The target was acyl carrier protein: MNDSNLLAEITSIVRQAGRIPNQLVVTAESRMVEDLNIDSLDLVNVVLKVQDHFDVVIDDEDMPNLRRVSDLAAFVAERRGSAAA

The starting design was a nanobody, numbered sequentially along its chain: QVQLQESGGGLVQAGGSLRLSCAASGHNFSIFAVGWFRQAPGKEREFVGAISVLTGRTSYADSVKDRFTISRDNAKNTVYLEMNNLKPEDTAVYYCAAVDFFRRFGSSPGDYDYWGQGTQVTVSS

All structures and effects on binding were computed, not measured.

Relative to the starting design, F102L with R104Y seemed to strongly disfavor predicted complex formation. In the binder's CDR3, Phe102 had rested against target Met32, Val33, Leu43, Met63, Pro64, Leu66 and Arg67, and Arg104 against target Pro64. The variant could not be placed reliably, and the substitutions' effects could not be separated.

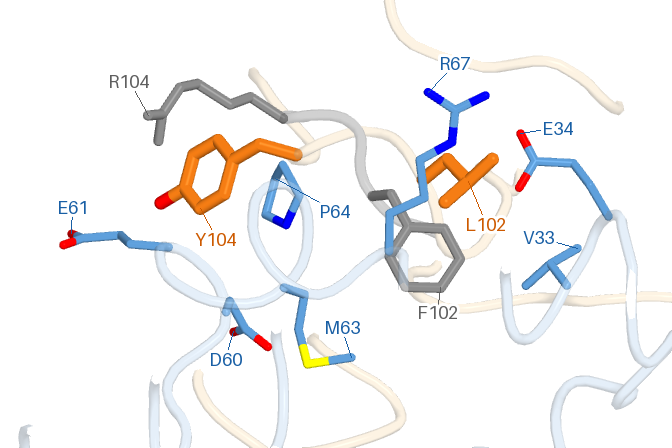
F102L and R104Y near target Val33, Met63, Pro64 and Arg67, with old side chains gray, new ones orange and target residues blue. Here and below, any dashes link polar atoms that lie close in one sampled model; some don't hold up in repeat predictions, and the text doesn't count them.

L54Y, compared with the starting design, was predicted to enhance affinity. In CDR2, Leu54 had touched target Val44, Val47 and Met63. Tyrosine kept these contacts, added target Leu48, Ile58 and Asp59, and hydrogen-bonded to the Ile58 backbone. A larger ring with a polar tip probably suited this hydrophobic surface bordered by exposed backbone. This became the working design.

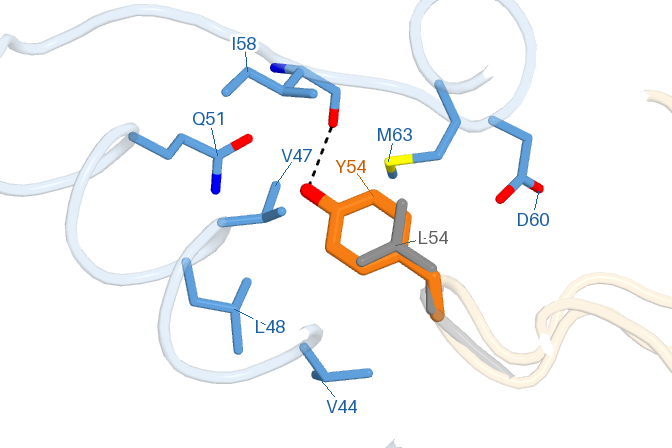
L54Y beside target Val44, Val47, Leu48, Ile58 and Met63.

Our model estimated that S30L with R57N greatly diminished binding. In CDR1, Leu30 lost serine's hydrogen bond to the target Ser40 backbone and its contact with target Val33, lying against Asp39 and Ser40 instead. In CDR2, Asn57 only grazed the target, whereas arginine had formed salt bridges with its Asp59 and Asp60. Either change could have contributed.

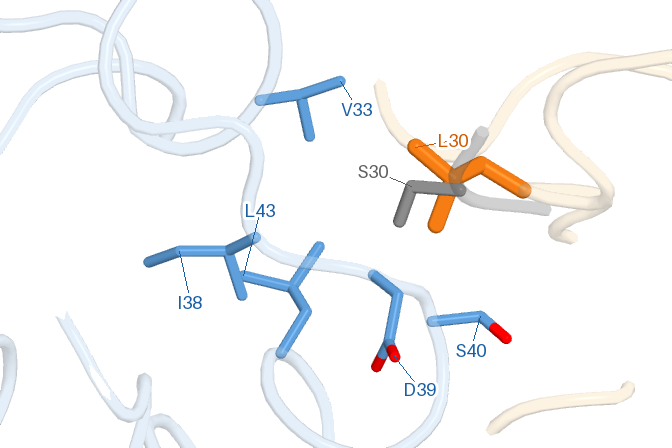
S30L beside target Val33, Asp39 and Ser40.

When F102M was introduced into the working design, predicted binding declined sharply. No dependable bound arrangement emerged. Methionine is hydrophobic but flexible, and probably could not replace the binder's flat ring among target Met32, Val33, Leu43, Met63 and Leu66.

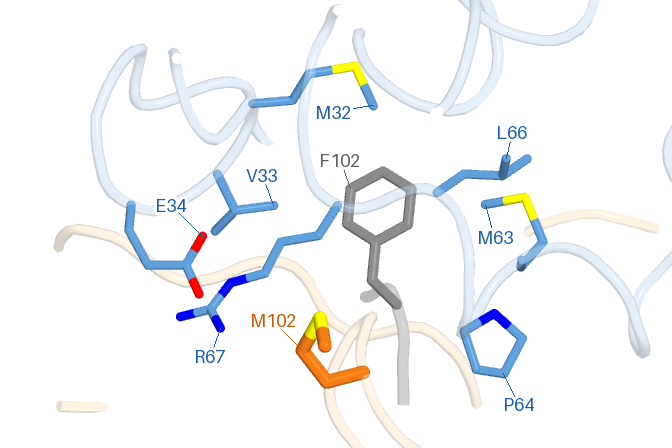
F102M among target Met32, Val33, Met63 and Leu66.

Relative to the working design, Y54K with F102Q seemed to strongly disfavor the modelled complex. Its geometry was too uncertain to assign contacts. Both substitutions put polar side chains where binder rings had covered hydrophobic target surface, so either could have been costly.

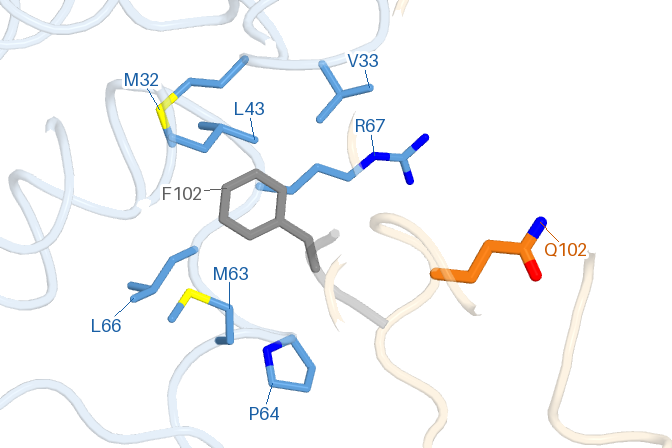
F102Q, laid onto the earlier design's pose, among target Met32, Val33, Leu43 and Met63.

F29Y with I31W, compared with the working design, was predicted to reduce affinity. In CDR1, Tyr29 gained packing and a backbone hydrogen bond with target Ser40, which phenylalanine had only brushed, and Trp31 kept isoleucine's backbone bond to that residue. Binder Tyr54 gained a hydrogen bond to target Gln51, but binder Ser30 lost its hold on target Asp39 and the Ser40 backbone. These mixed changes did not clearly explain the decline.

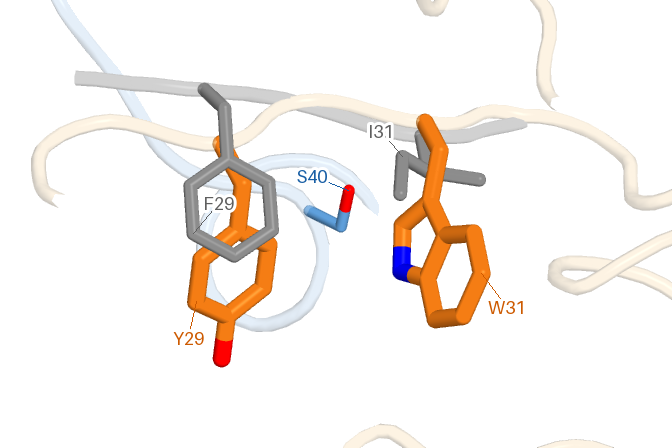
F29Y and I31W near target Ser40.

Our model estimated that Y54K with F102Y greatly diminished binding. The variant found no reliable placement. Lysine removed the binder ring lying on target Val44 and Val47, while tyrosine added a hydroxyl to the ring facing target Met32 and Leu43. Neither could be singled out.

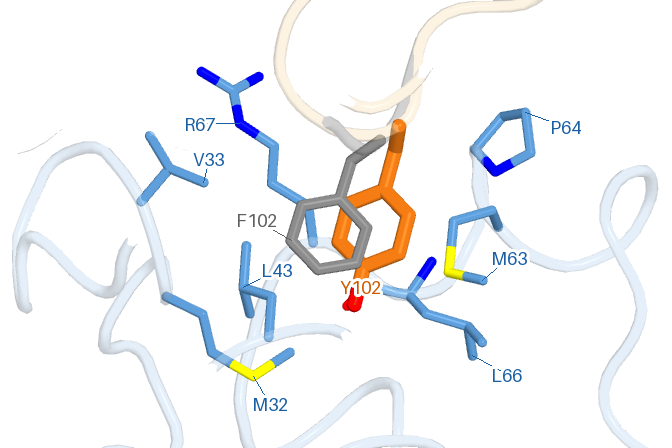
F102Y, laid onto the earlier design's pose, among target Met32, Val33, Leu43 and Met63.

When F29L and S30A were introduced into the working design, predicted binding improved. Where binder Phe29 had skimmed the target, Leu29 made two hydrogen bonds to target Ser40 through its backbone. Ala30 gave up serine's hydrogen bond but still touched target Val33. The smaller pair may have let CDR1 settle more favorably, and both were carried forward.

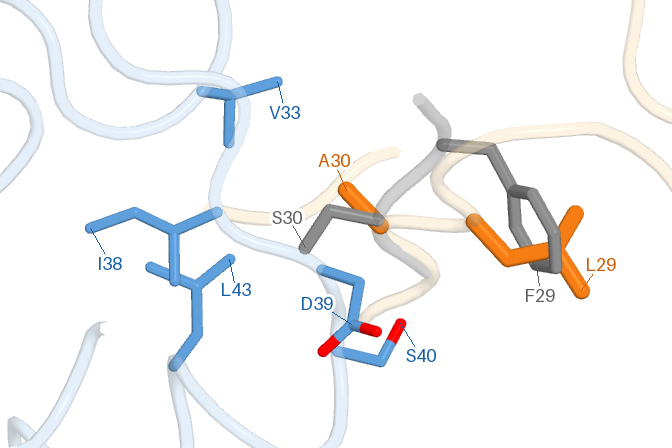
F29L and S30A near target Val33, Asp39 and Ser40.

Relative to the working design, F32L with R103K seemed to favor predicted complex formation. In CDR1, Leu32 kept phenylalanine's contact with target Met63 but no longer touched Asp60. In CDR3, Arg103 had brushed target Pro64, and lysine brushed Met63 and Arg67 as well. Withdrawing a nonpolar ring from a carboxylate may have helped, but the contacts offered little explanation. Both substitutions joined the working design.

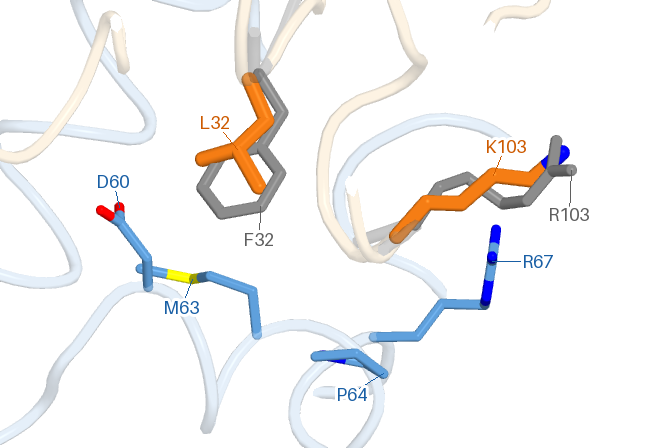
F32L and R103K near target Asp60, Met63, Pro64 and Arg67.

R57N, compared with the working design, was predicted to roughly preserve affinity. Binder Arg57 had formed a salt bridge with target Asp60, which asparagine only grazed. The bridge therefore appeared dispensable, pointing to S30L as the likelier problem in the earlier pairing, although the background had since changed. Arg57 was retained.

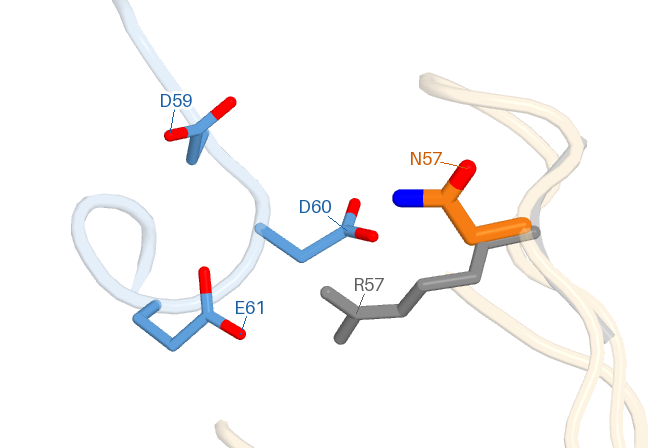
R57N near target Asp59, Asp60 and Glu61.

Our model estimated that S52K greatly diminished binding. Ser52 in CDR2 had hydrogen-bonded to target Asp60, and the lysine variant could not be positioned with confidence. Although its charge complemented aspartate, lysine was probably too long for a site that suited a short hydroxyl.

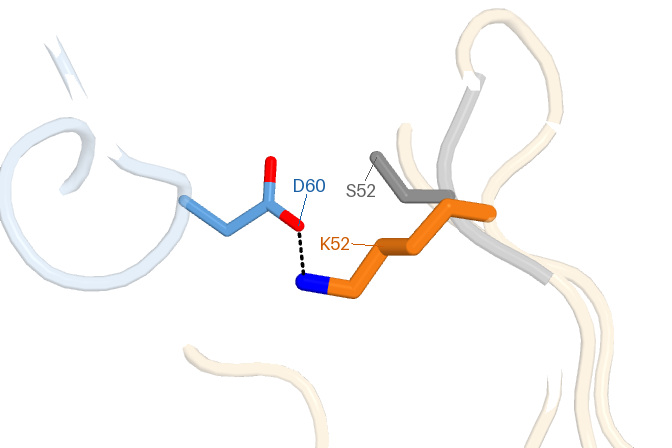
S52K beside target Asp60.

When L32N and F101L were introduced into the working design, predicted binding fell steeply. Binder Leu32 had touched target Met63, and Phe101 in CDR3 had covered target Leu43, Val44 and Met63. No trustworthy complex emerged. One side chain became polar and the other smaller, plausibly leaving this hydrophobic surface poorly covered.

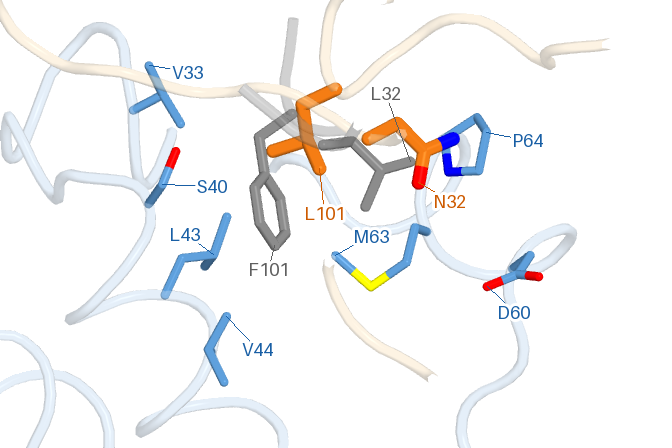
L32N and F101L near target Leu43, Val44 and Met63.

Relative to the working design, F102Y alone seemed to strongly disfavor the modelled complex. Tyrosine kept target Val33, Leu66 and Arg67 but lost Met32, Leu43 and Met63. Binder Asn28 also let go of target Asn37, and binder Phe101 of target Val44. The hydroxyl probably kept the ring from seating in its nonpolar site, a change sufficient for a large predicted loss without Y54K.

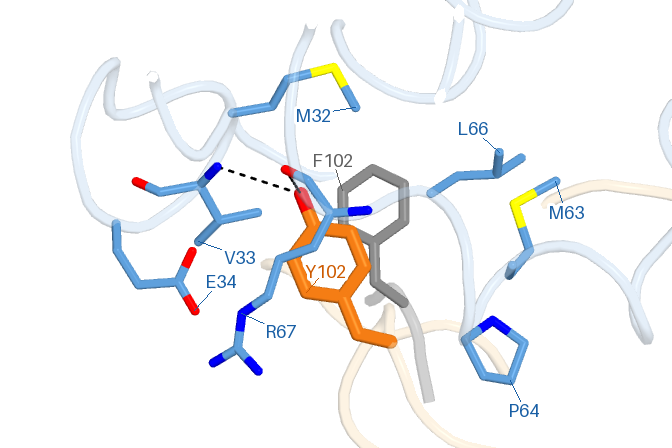
F102Y among target Met32, Val33, Met63, Leu66 and Arg67.

F101M, compared with the working design, was predicted to reduce affinity substantially. Methionine still touched target Leu43 and Met63 but exchanged Val44 for Ser40, and neighboring binder Phe102 lost target Met32 and Met63. The Phe101 ring may thus have both covered the target and braced its neighbor, which would also fit the result with leucine.

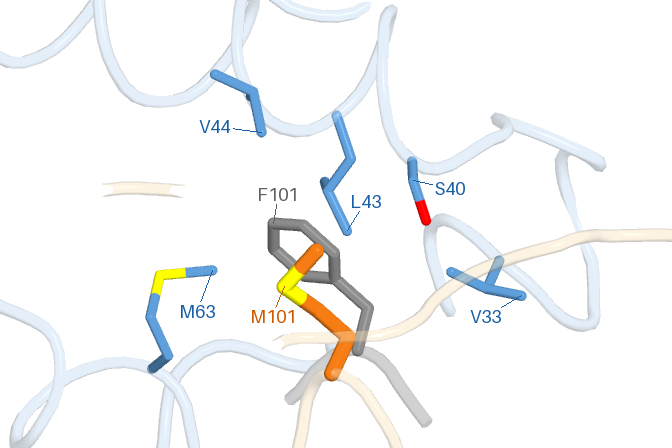
F101M near target Ser40, Leu43, Val44 and Met63.

Our model estimated that F102K with F105K greatly diminished binding. In CDR3, Phe102 had occupied its hydrophobic site and Phe105 had leaned on target Asp60; the variant's position was unresolved. Burying a charge at 102 was a plausible cause, given the earlier designs, but F105K was not assessed alone.

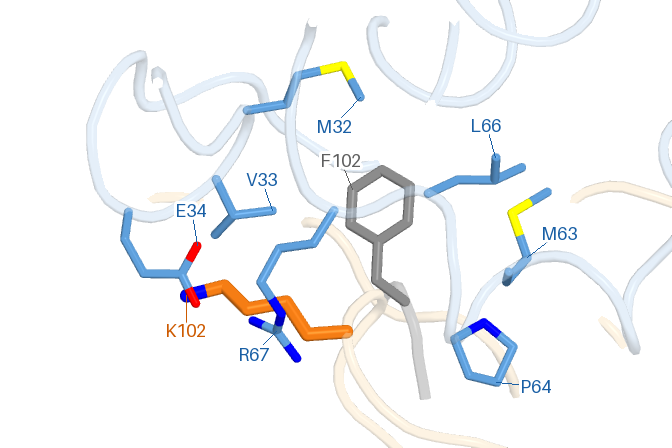
F102K, laid onto the earlier design's pose, among target Met32, Val33, Met63 and Leu66.

When Y54I was introduced into the working design, predicted binding dropped sharply. Isoleucine only skimmed target Val44, Val47 and Asp60, losing tyrosine's broad packing and its hydrogen bond to the target Ile58 backbone. Binder Phe101 and Phe102 lost contacts too. As with the original leucine, hydrophobicity apparently could not make up for tyrosine's reach and hydroxyl.

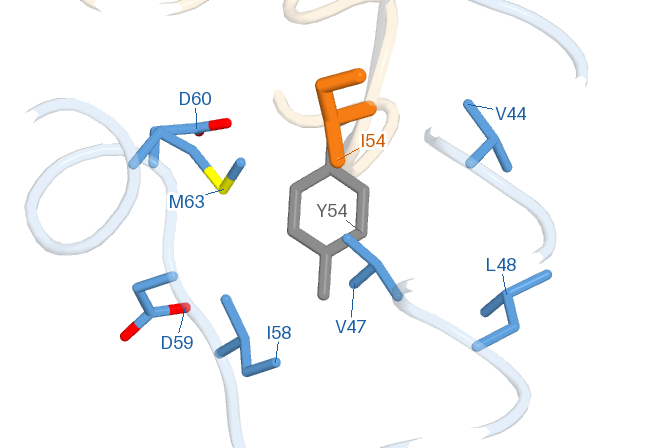
Y54I beside target Val44, Val47, Leu48 and Ile58.

Relative to the working design, L29S with T55H seemed to disfavor predicted complex formation. Binder Ser29 lost leucine's backbone hydrogen bonds to target Ser40 and only brushed Asp39. In CDR2, His55 shifted threonine's packing and hydrogen bond from target Asp60 to Asp59. A new contact between binder Asn74 and target Leu41 evidently did not compensate, and either substitution could have been responsible.

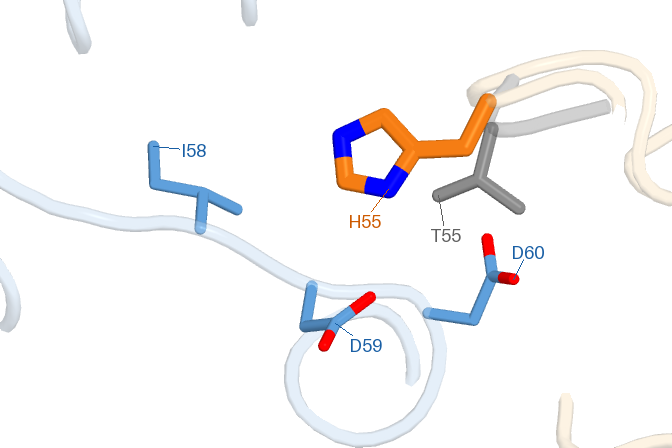
T55H near target Ile58, Asp59 and Asp60.

The best design carried F29L, S30A, F32L, L54Y and R103K, and was predicted to bind far better than the starting design, with a confidently modelled interface: QVQLQESGGGLVQAGGSLRLSCAASGHNLAILAVGWFRQAPGKEREFVGAISVYTGRTSYADSVKDRFTISRDNAKNTVYLEMNNLKPEDTAVYYCAAVDFFKRFGSSPGDYDYWGQGTQVTVSS

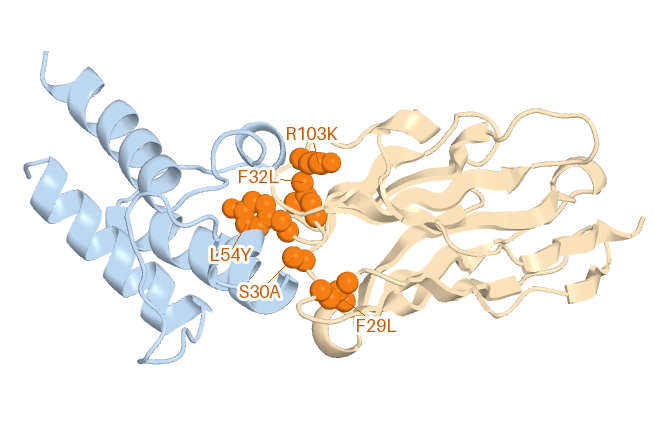
The final complex, with the target pale blue, the binder pale orange and side chains that differ from the start as orange spheres.

Overall, the predictions favored three aromatic binder residues on the target's hydrophobic surface. Phe102 sat among target Met32, Val33, Leu43, Met63 and Leu66, and every design replacing it fared far worse, even with tyrosine. Phe101 covered target Leu43, Val44 and Met63. Tyr54 spanned target Val44, Val47 and Leu48 while hydrogen-bonding to the Ile58 backbone.

Around this core, the predictions favored short hydroxyl side chains, binder Ser52 and Thr55, at target Asp60, while the Arg57 salt bridge mattered little. They also favored modest nonpolar CDR1 residues, with the loop's backbone bonded to target Ser40 and Leu32 against target Met63, although Leu29, Ala30 and Leu32 were each introduced alongside another substitution. They argued against aliphatic or polar replacements for the three rings, lysine at binder position 52 and, less certainly, added bulk at binder positions 29 to 31.